# Design review of a minibinder against a Cyclobacteriaceae ferredoxin subunit

The target was a Cyclobacteriaceae protein annotated as the ferredoxin subunit of a nitrite reductase or ring-hydroxylating dioxygenase. The sequence used may represent a single domain.

Target sequence: MKEFTVGNSQDQVISLFPERVIKRVALGEKILGVMRVGMEFYAFENSCPHRGASLLQANINGQGEIICPLHQYRFDLKTGQVKAGYCRDLEVFPAILTEDGLKITVPDS

Starting minibinder, 65 residues: MELLRERKIREGTWITVSYKKENGKYHVQVFIYNELDPTDFEFRLFEVNSIEEIEERAERIIREQ

Predicted starting complex, target first:
């Protein structure tokens, strides 16, 4: 497991990441979608498990699910669990806001 | 983090390159942002073994913009 710290402070990160808007963050060779909800952050792979569509422009519904724009597959934002569709779960990554910035943990490549 | 570079790469768009050296590795953060919309940004984080490699990777990123 490898940890990256995005940004330089808690205040900076909060001001940069808009409420419920997916932003792209590249960590080594991995490209993630990262989104803020209140003081919590969600990080997930940018490619839909079904057919590889980008999730960077995906919608988030009122049930906290990411909706793939291609075939409307749904994944739980917190766990990545597929809620509709026949595919693997979405890979999600721990994202913890700290005084030093947003700490995201990804598997070693 | 030590700031290595801050540069305007086109109208309204800036790039900052910062690093922290730990255990012989350079932990690099590249932050690309739009001064007209501070929430329009990109972060790229990676590790390299030398300052020269930071500059090489940063210039490549700049050319992609």

The site comprised target strand residues from Lys2 to Val6 and Lys23 to Leu27, helical Ser15 and Leu16, and loop residues Gly7, Phe17, Pro18 and Gly28. The binder's fourth strand ran alongside, pairing with the backbone of target Ala26 and Gly28.

All structures and outcomes here are computed predictions that have not been verified by measurement. Each trial was built on, and compared with, the best design up to that point, called the reference.

## Trial 1: E42R and R44P

The predicted interaction between the target and the E42R/R44P variant suffered badly. Binder Glu42 had formed a salt bridge with target Arg24, while binder Arg44 lay near that arginine and against target Ala26. The variant could not be placed reliably. Charge reversal probably introduced repulsion, and proline may have distorted the pairing strand, but the effects were not separated. The starting design remained the reference.

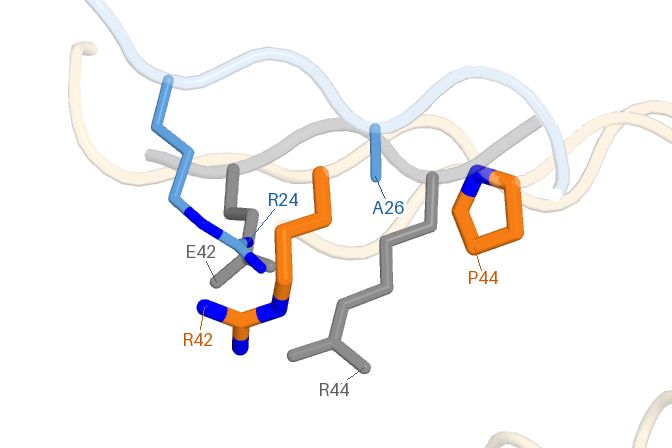
E42R and R44P beside target Arg24 and Ala26, with old side chains in gray, new ones in orange and target residues in blue. Here and below, any dashes link polar atoms that lie close in one sampled model; the discussion ignores those that don't recur across predictions.

## Trial 2: T39N and L45R

Under T39N and L45R, modelled binding was far worse. Binder Thr39 had rested on target Pro18, and binder Leu45 on a hydrophobic patch of target Phe4, Val6 and Leu27. No dependable complex emerged. A charge would plausibly be costly on that patch, although the loop mutation may have contributed. Neither was kept.

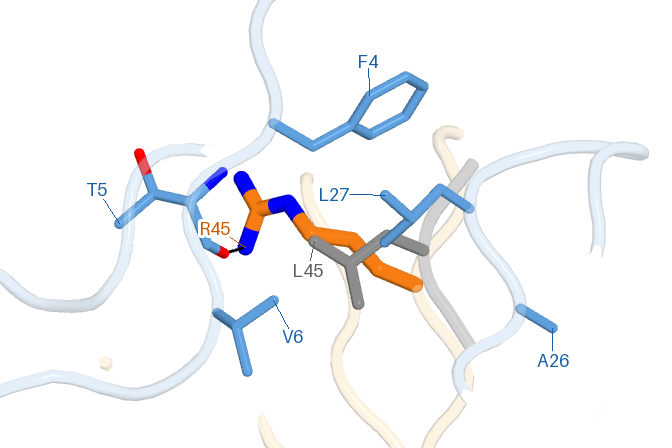
L45R with target Phe4, Val6 and Leu27.

## Trial 3: Q29R and E47P

Q29R with E47P was predicted to be strongly unfavorable. Gln29, on the binder's third strand, had hydrogen-bonded to the backbone of target Gly7, and binder Glu47 had formed a salt bridge with target Lys2. Both interactions were at risk, but the variant's placement was too uncertain to show which mutation mattered. The pair was dropped.

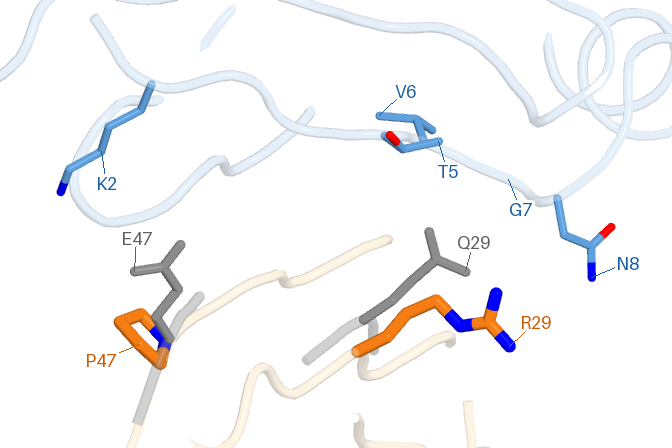
Q29R and E47P near target Lys2, Thr5 and Gly7.

## Trial 4: M1H and L45F

In this model, M1H and L45F appeared to leave the binder worse at binding the target. Binder Met1 had only grazed target Asn8, whereas Leu45 was seated on the hydrophobic patch. No reliable arrangement was found, so a poor fit for the larger, rigid ring was only an inference. The reference was unchanged.

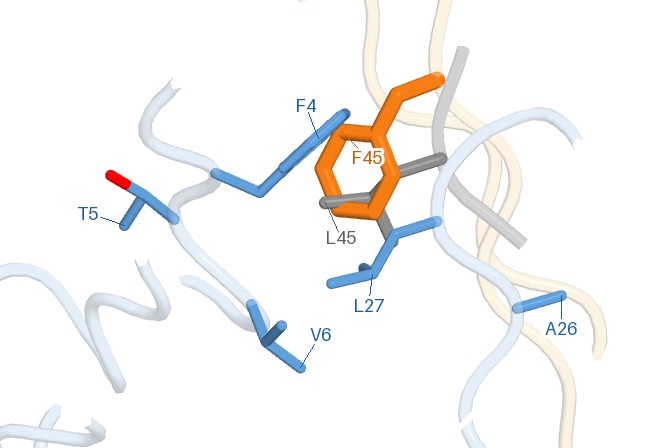
L45F beside target Phe4, Val6 and Leu27.

## Trial 5: K25I and E47P

With K25I and E47P, predicted affinity stayed about where it was. Binder position 25 made no lasting target contact with either side chain, and Pro47 gave up the salt bridge to target Lys2. Unless K25I compensated, that bridge was dispensable, which cast suspicion on Q29R in trial 3. Neither mutation was carried forward.

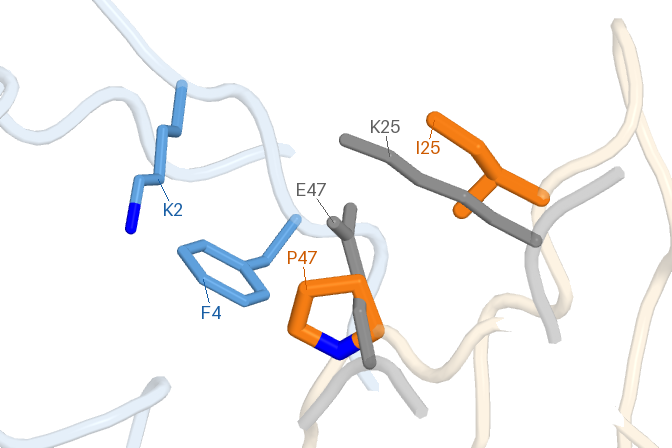
E47P and K25I, shown with target Lys2 and Phe4.

## Trial 6: F41M and L45V

The computed interaction between the target and the F41M/L45V variant suffered. Binder Phe41 had lain against target Leu16, Phe17 and Lys23. Methionine removed its ring, and valine shortened the reach of position 45. Either could have loosened the hydrophobic packing, though the variant had no well-defined position in which to check this. Both were discarded.

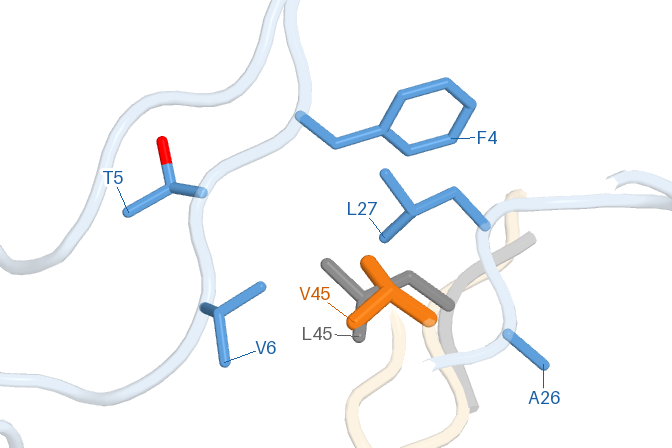
L45V with target Phe4, Val6 and Leu27.

## Trial 7: Q29N and L45W

Under Q29N and L45W, predicted binding was much worse, and the binder's placement became uncertain. Tryptophan may have been too bulky for the spot leucine had occupied beside the paired backbones. The shorter Asn29 may also have fallen short of target Gly7. The reference stood.

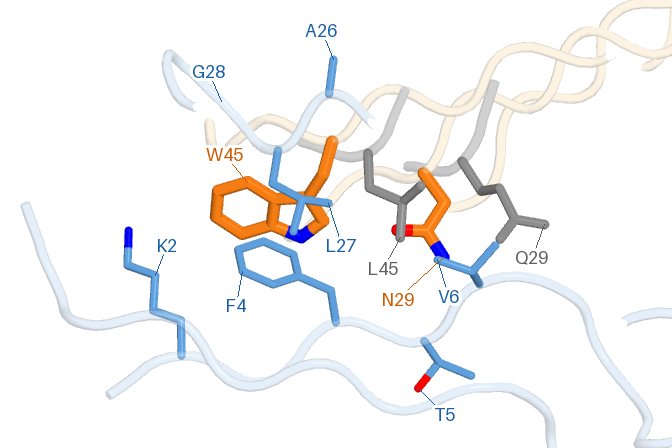
L45W and Q29N, shown with target Phe4, Val6, Leu27 and Gly28.

## Trial 8: T39D and L45Q

T39D with L45Q was computed to be highly unfavorable and gave no trustworthy complex. The mutations put a charge in the binder loop that had faced target Pro18 and an amide where leucine had faced the hydrophobic patch. Those surfaces probably offered polar groups little in return for shedding water. Neither mutation was retained.

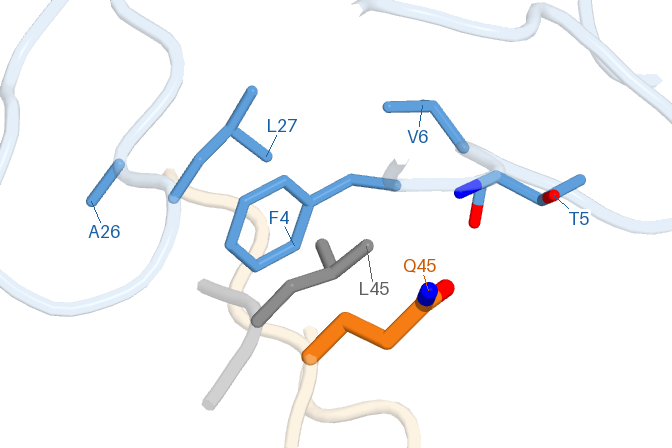
L45Q near target Phe4, Val6 and Leu27.

## Trial 9: T13I and P38I

In the model, T13I and P38I appeared to make the binder better at binding the target. Position 13, on the binder's second strand, had no steady contact before or after. In the binder loop, Pro38 had just brushed target Leu16, whereas Ile38 packed against it. This added nonpolar contact was the visible explanation, although an indirect effect of Ile13 remained possible. The variant became the reference.

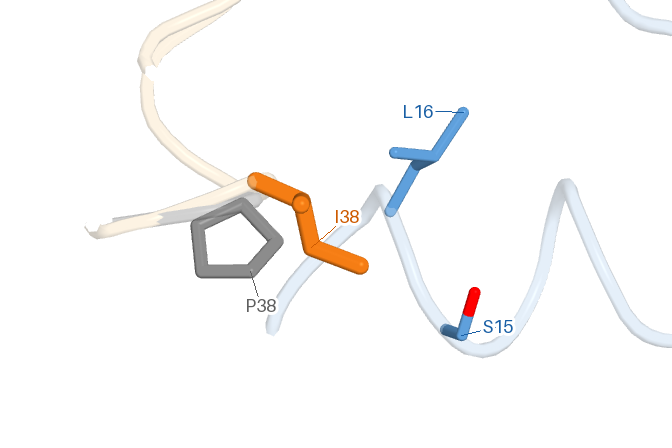
P38I beside target Ser15 and Leu16.

## Trial 10: T39I and F43I

With T39I and F43I, expected affinity fell. Binder Ile39 preserved threonine's contacts. Binder Phe43 had spanned target Val6, Gly7 and Leu16, but Ile43 reached only Val6, while keeping its backbone pairing. Binder Phe41 also lost target Phe17, and binder Glu47 stopped packing against target Lys2, though binder Gln29 gained a hydrogen bond to the backbone of target Thr5. Loss of the broad ring seemed the likelier cause, and both mutations were set aside.

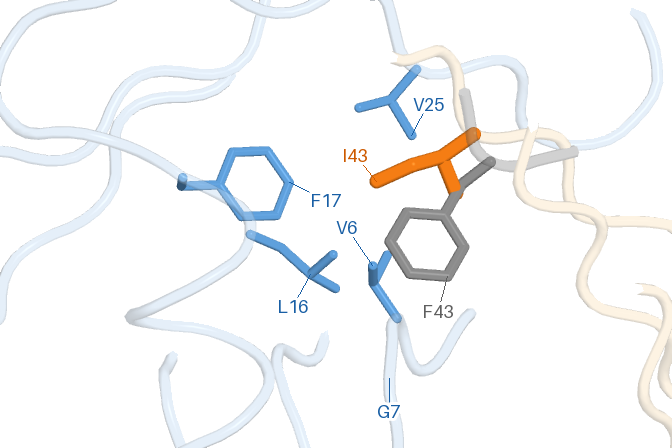
F43I among target Val6, Gly7, Leu16 and Phe17.

## Trial 11: Q29T and T39W

The predicted interaction between the target and the Q29T/T39W variant benefited. Binder Trp39 kept the contact with target Pro18 and the backbone hydrogen bond to target Lys23. It also covered target Leu16 and hydrogen-bonded to the backbone of target Ser15. Binder Thr29 lost glutamine's bond to target Gly7 and merely skimmed target Thr5. The indole, offering both a wide face and a hydrogen-bond donor, plausibly outweighed that loss, but it was not tested alone. Both mutations entered the reference.

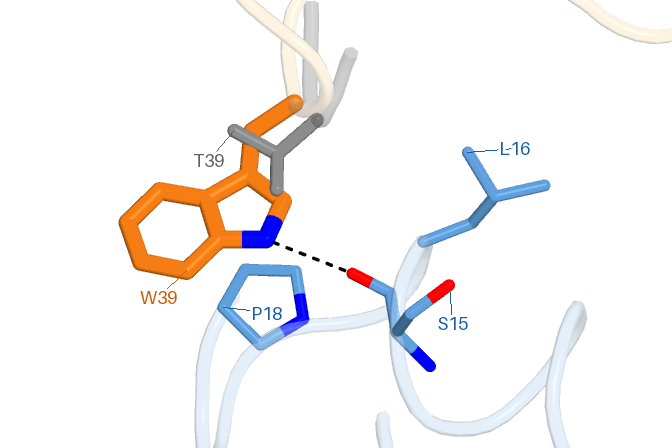
T39W with target Ser15, Leu16 and Pro18.

## Trial 12: T29Q and F43W

Under T29Q and F43W, computed binding was far worse. The binder's restored Gln29 bonded to the backbone of target Thr5 and Gly7, and Trp43 added contact with target Phe17. However, binder Ile38 left target Leu16, and Trp39 lost its bond to target Ser15. The larger ring may have displaced the loop, so that local gains came at a cost elsewhere. The pair was not kept.

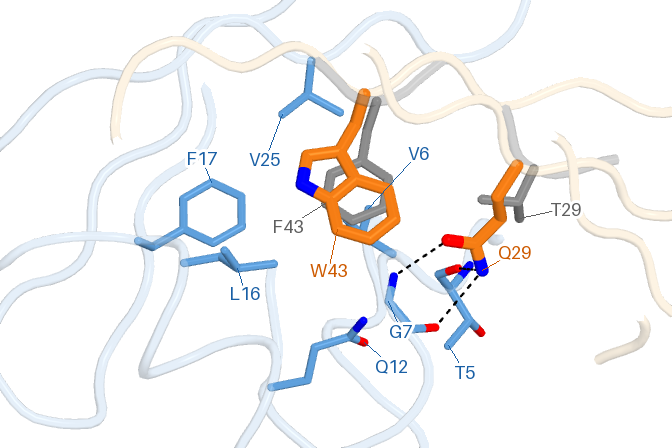
F43W and T29Q near target Thr5, Gly7, Leu16 and Phe17.

## Trial 13: F41W and R57K

F41W with R57K was predicted to be favorable. Binder Trp41 retained the packing against target Leu16, Phe17 and Lys23, extended it to Val25, and hydrogen-bonded to the Leu16 backbone. Position 57, in the binder's helix, had no persistent target contact in either form. The contacts pointed to the indole, without excluding a contribution from Lys57. This variant became the reference.

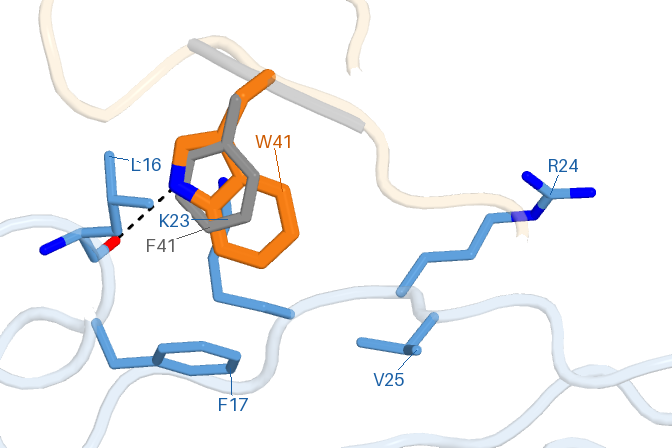
F41W among target Leu16, Phe17, Lys23 and Val25.

## Trial 14: I38L and E47D

In this model, I38L and E47D appeared to leave the binder much worse at binding the target. Binder Asp47 kept the salt bridge to target Lys2. Binder Ile38 had by then settled against target Ser15, whereas Leu38 only grazed target Leu16, and neighboring Trp39 lost its bond to Ser15. Isoleucine's branching may have helped position the loop, but these modest changes did not fully explain so large a drop. The reference was retained.

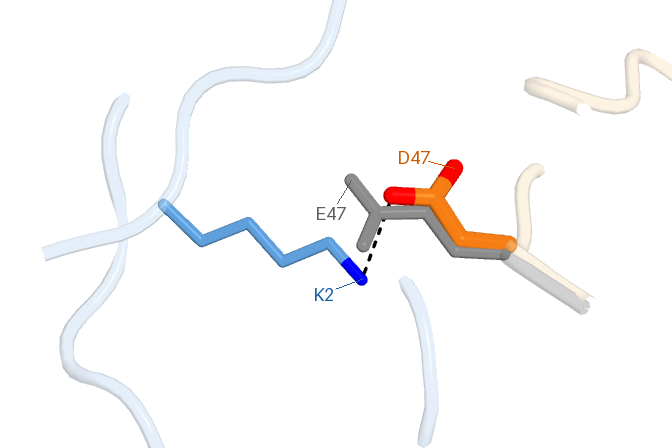
E47D beside target Lys2.

## Trial 15: W39M and W41K

With W39M and W41K, predicted affinity fell sharply, and no convincing complex was obtained. The binder lost the indoles that had packed around target Leu16 and bonded to the backbone there. Flexible methionine and charged lysine were presumably poor substitutes, though their separate costs were unknown. Both mutations were rejected.

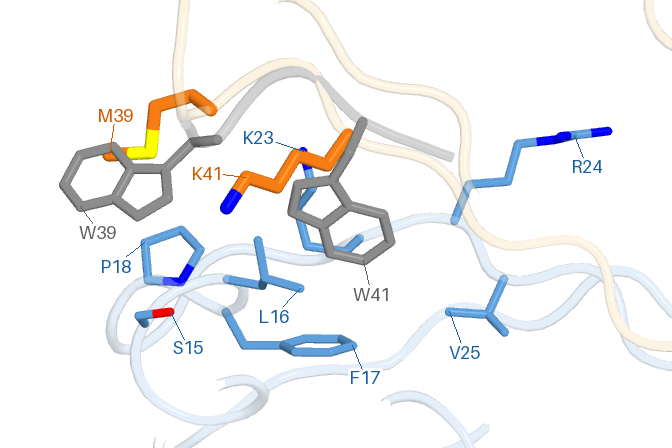
W39M and W41K laid onto the reference's pose, with target Ser15, Leu16, Pro18 and Lys23.

## Trial 16: W41Y and L45N

The modelled interaction between the target and the W41Y/L45N variant suffered greatly. Binder Tyr41 still bonded to target Leu16 but missed Phe17 and Val25. Binder Asn45 added a hydrogen bond to the backbone of target Ala26 but lost Phe4. Binder Trp39 also lost its hold on target Ser15, Leu16 and Lys23. New contacts, from binder Met1 to target Asn8 and Asp100 and from binder Ser18 to Asn8, suggested a shifted binder and apparently could not replace the lost packing. Neither mutation was adopted.

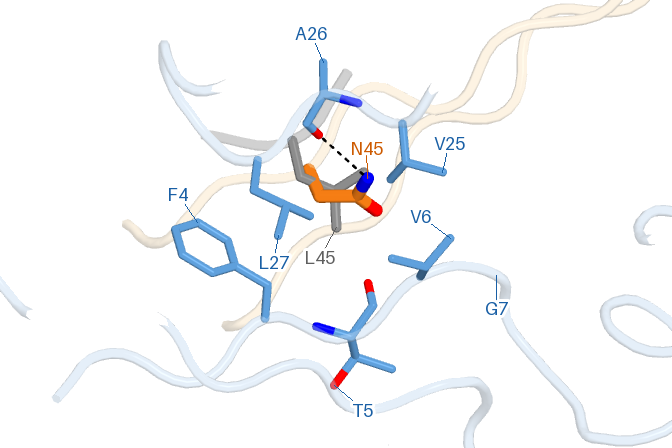
L45N with target Phe4, Val6, Ala26 and Leu27.

## The design with T13I, Q29T, P38I, T39W, F41W and R57K

The best design overall came from trial 13. It was predicted to bind far better than the start, and its interface was modelled with confidence.

Final sequence: MELLRERKIREGIWITVSYKKENGKYHVTVFIYNELDIWDWEFRLFEVNSIEEIEEKAERIIREQ

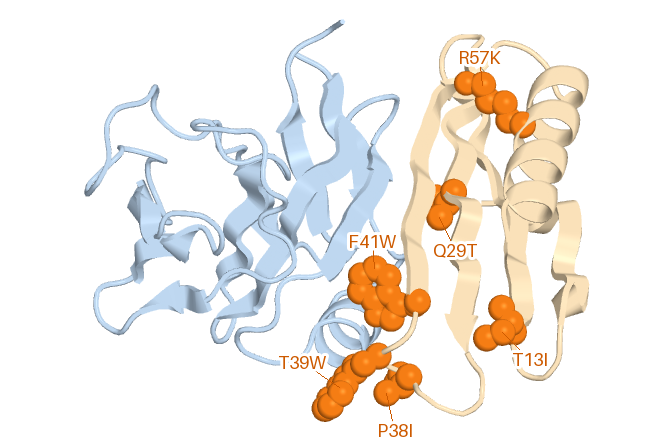
The whole final complex, with the target in pale blue, the binder in pale orange and side chains that differ from the start as orange spheres.

## What the target favored

The predictions favored a binder strand paired with target Ala26 and Gly28, carrying Trp41 by target Leu16 and Val25, Phe43 across target Val6 and Leu16, and Leu45 on target Phe4, Val6 and Leu27. Variants with other side chains at 43 or 45 all fared worse, although each carried a second mutation. In the adjoining binder loop, the preference was for branched, nonpolar Ile38 and for Trp39, which like Trp41 combined packing with a hydrogen bond to the target backbone.

Acidic binder Glu42 appeared suited to target Arg24, while the bridge to target Lys2 seemed less important. The predictions argued against placing arginine at 42 together with proline at 44, enlarging Phe43 or Leu45 simply to add contact, and putting charged or small polar side chains on the binder's hydrophobic face.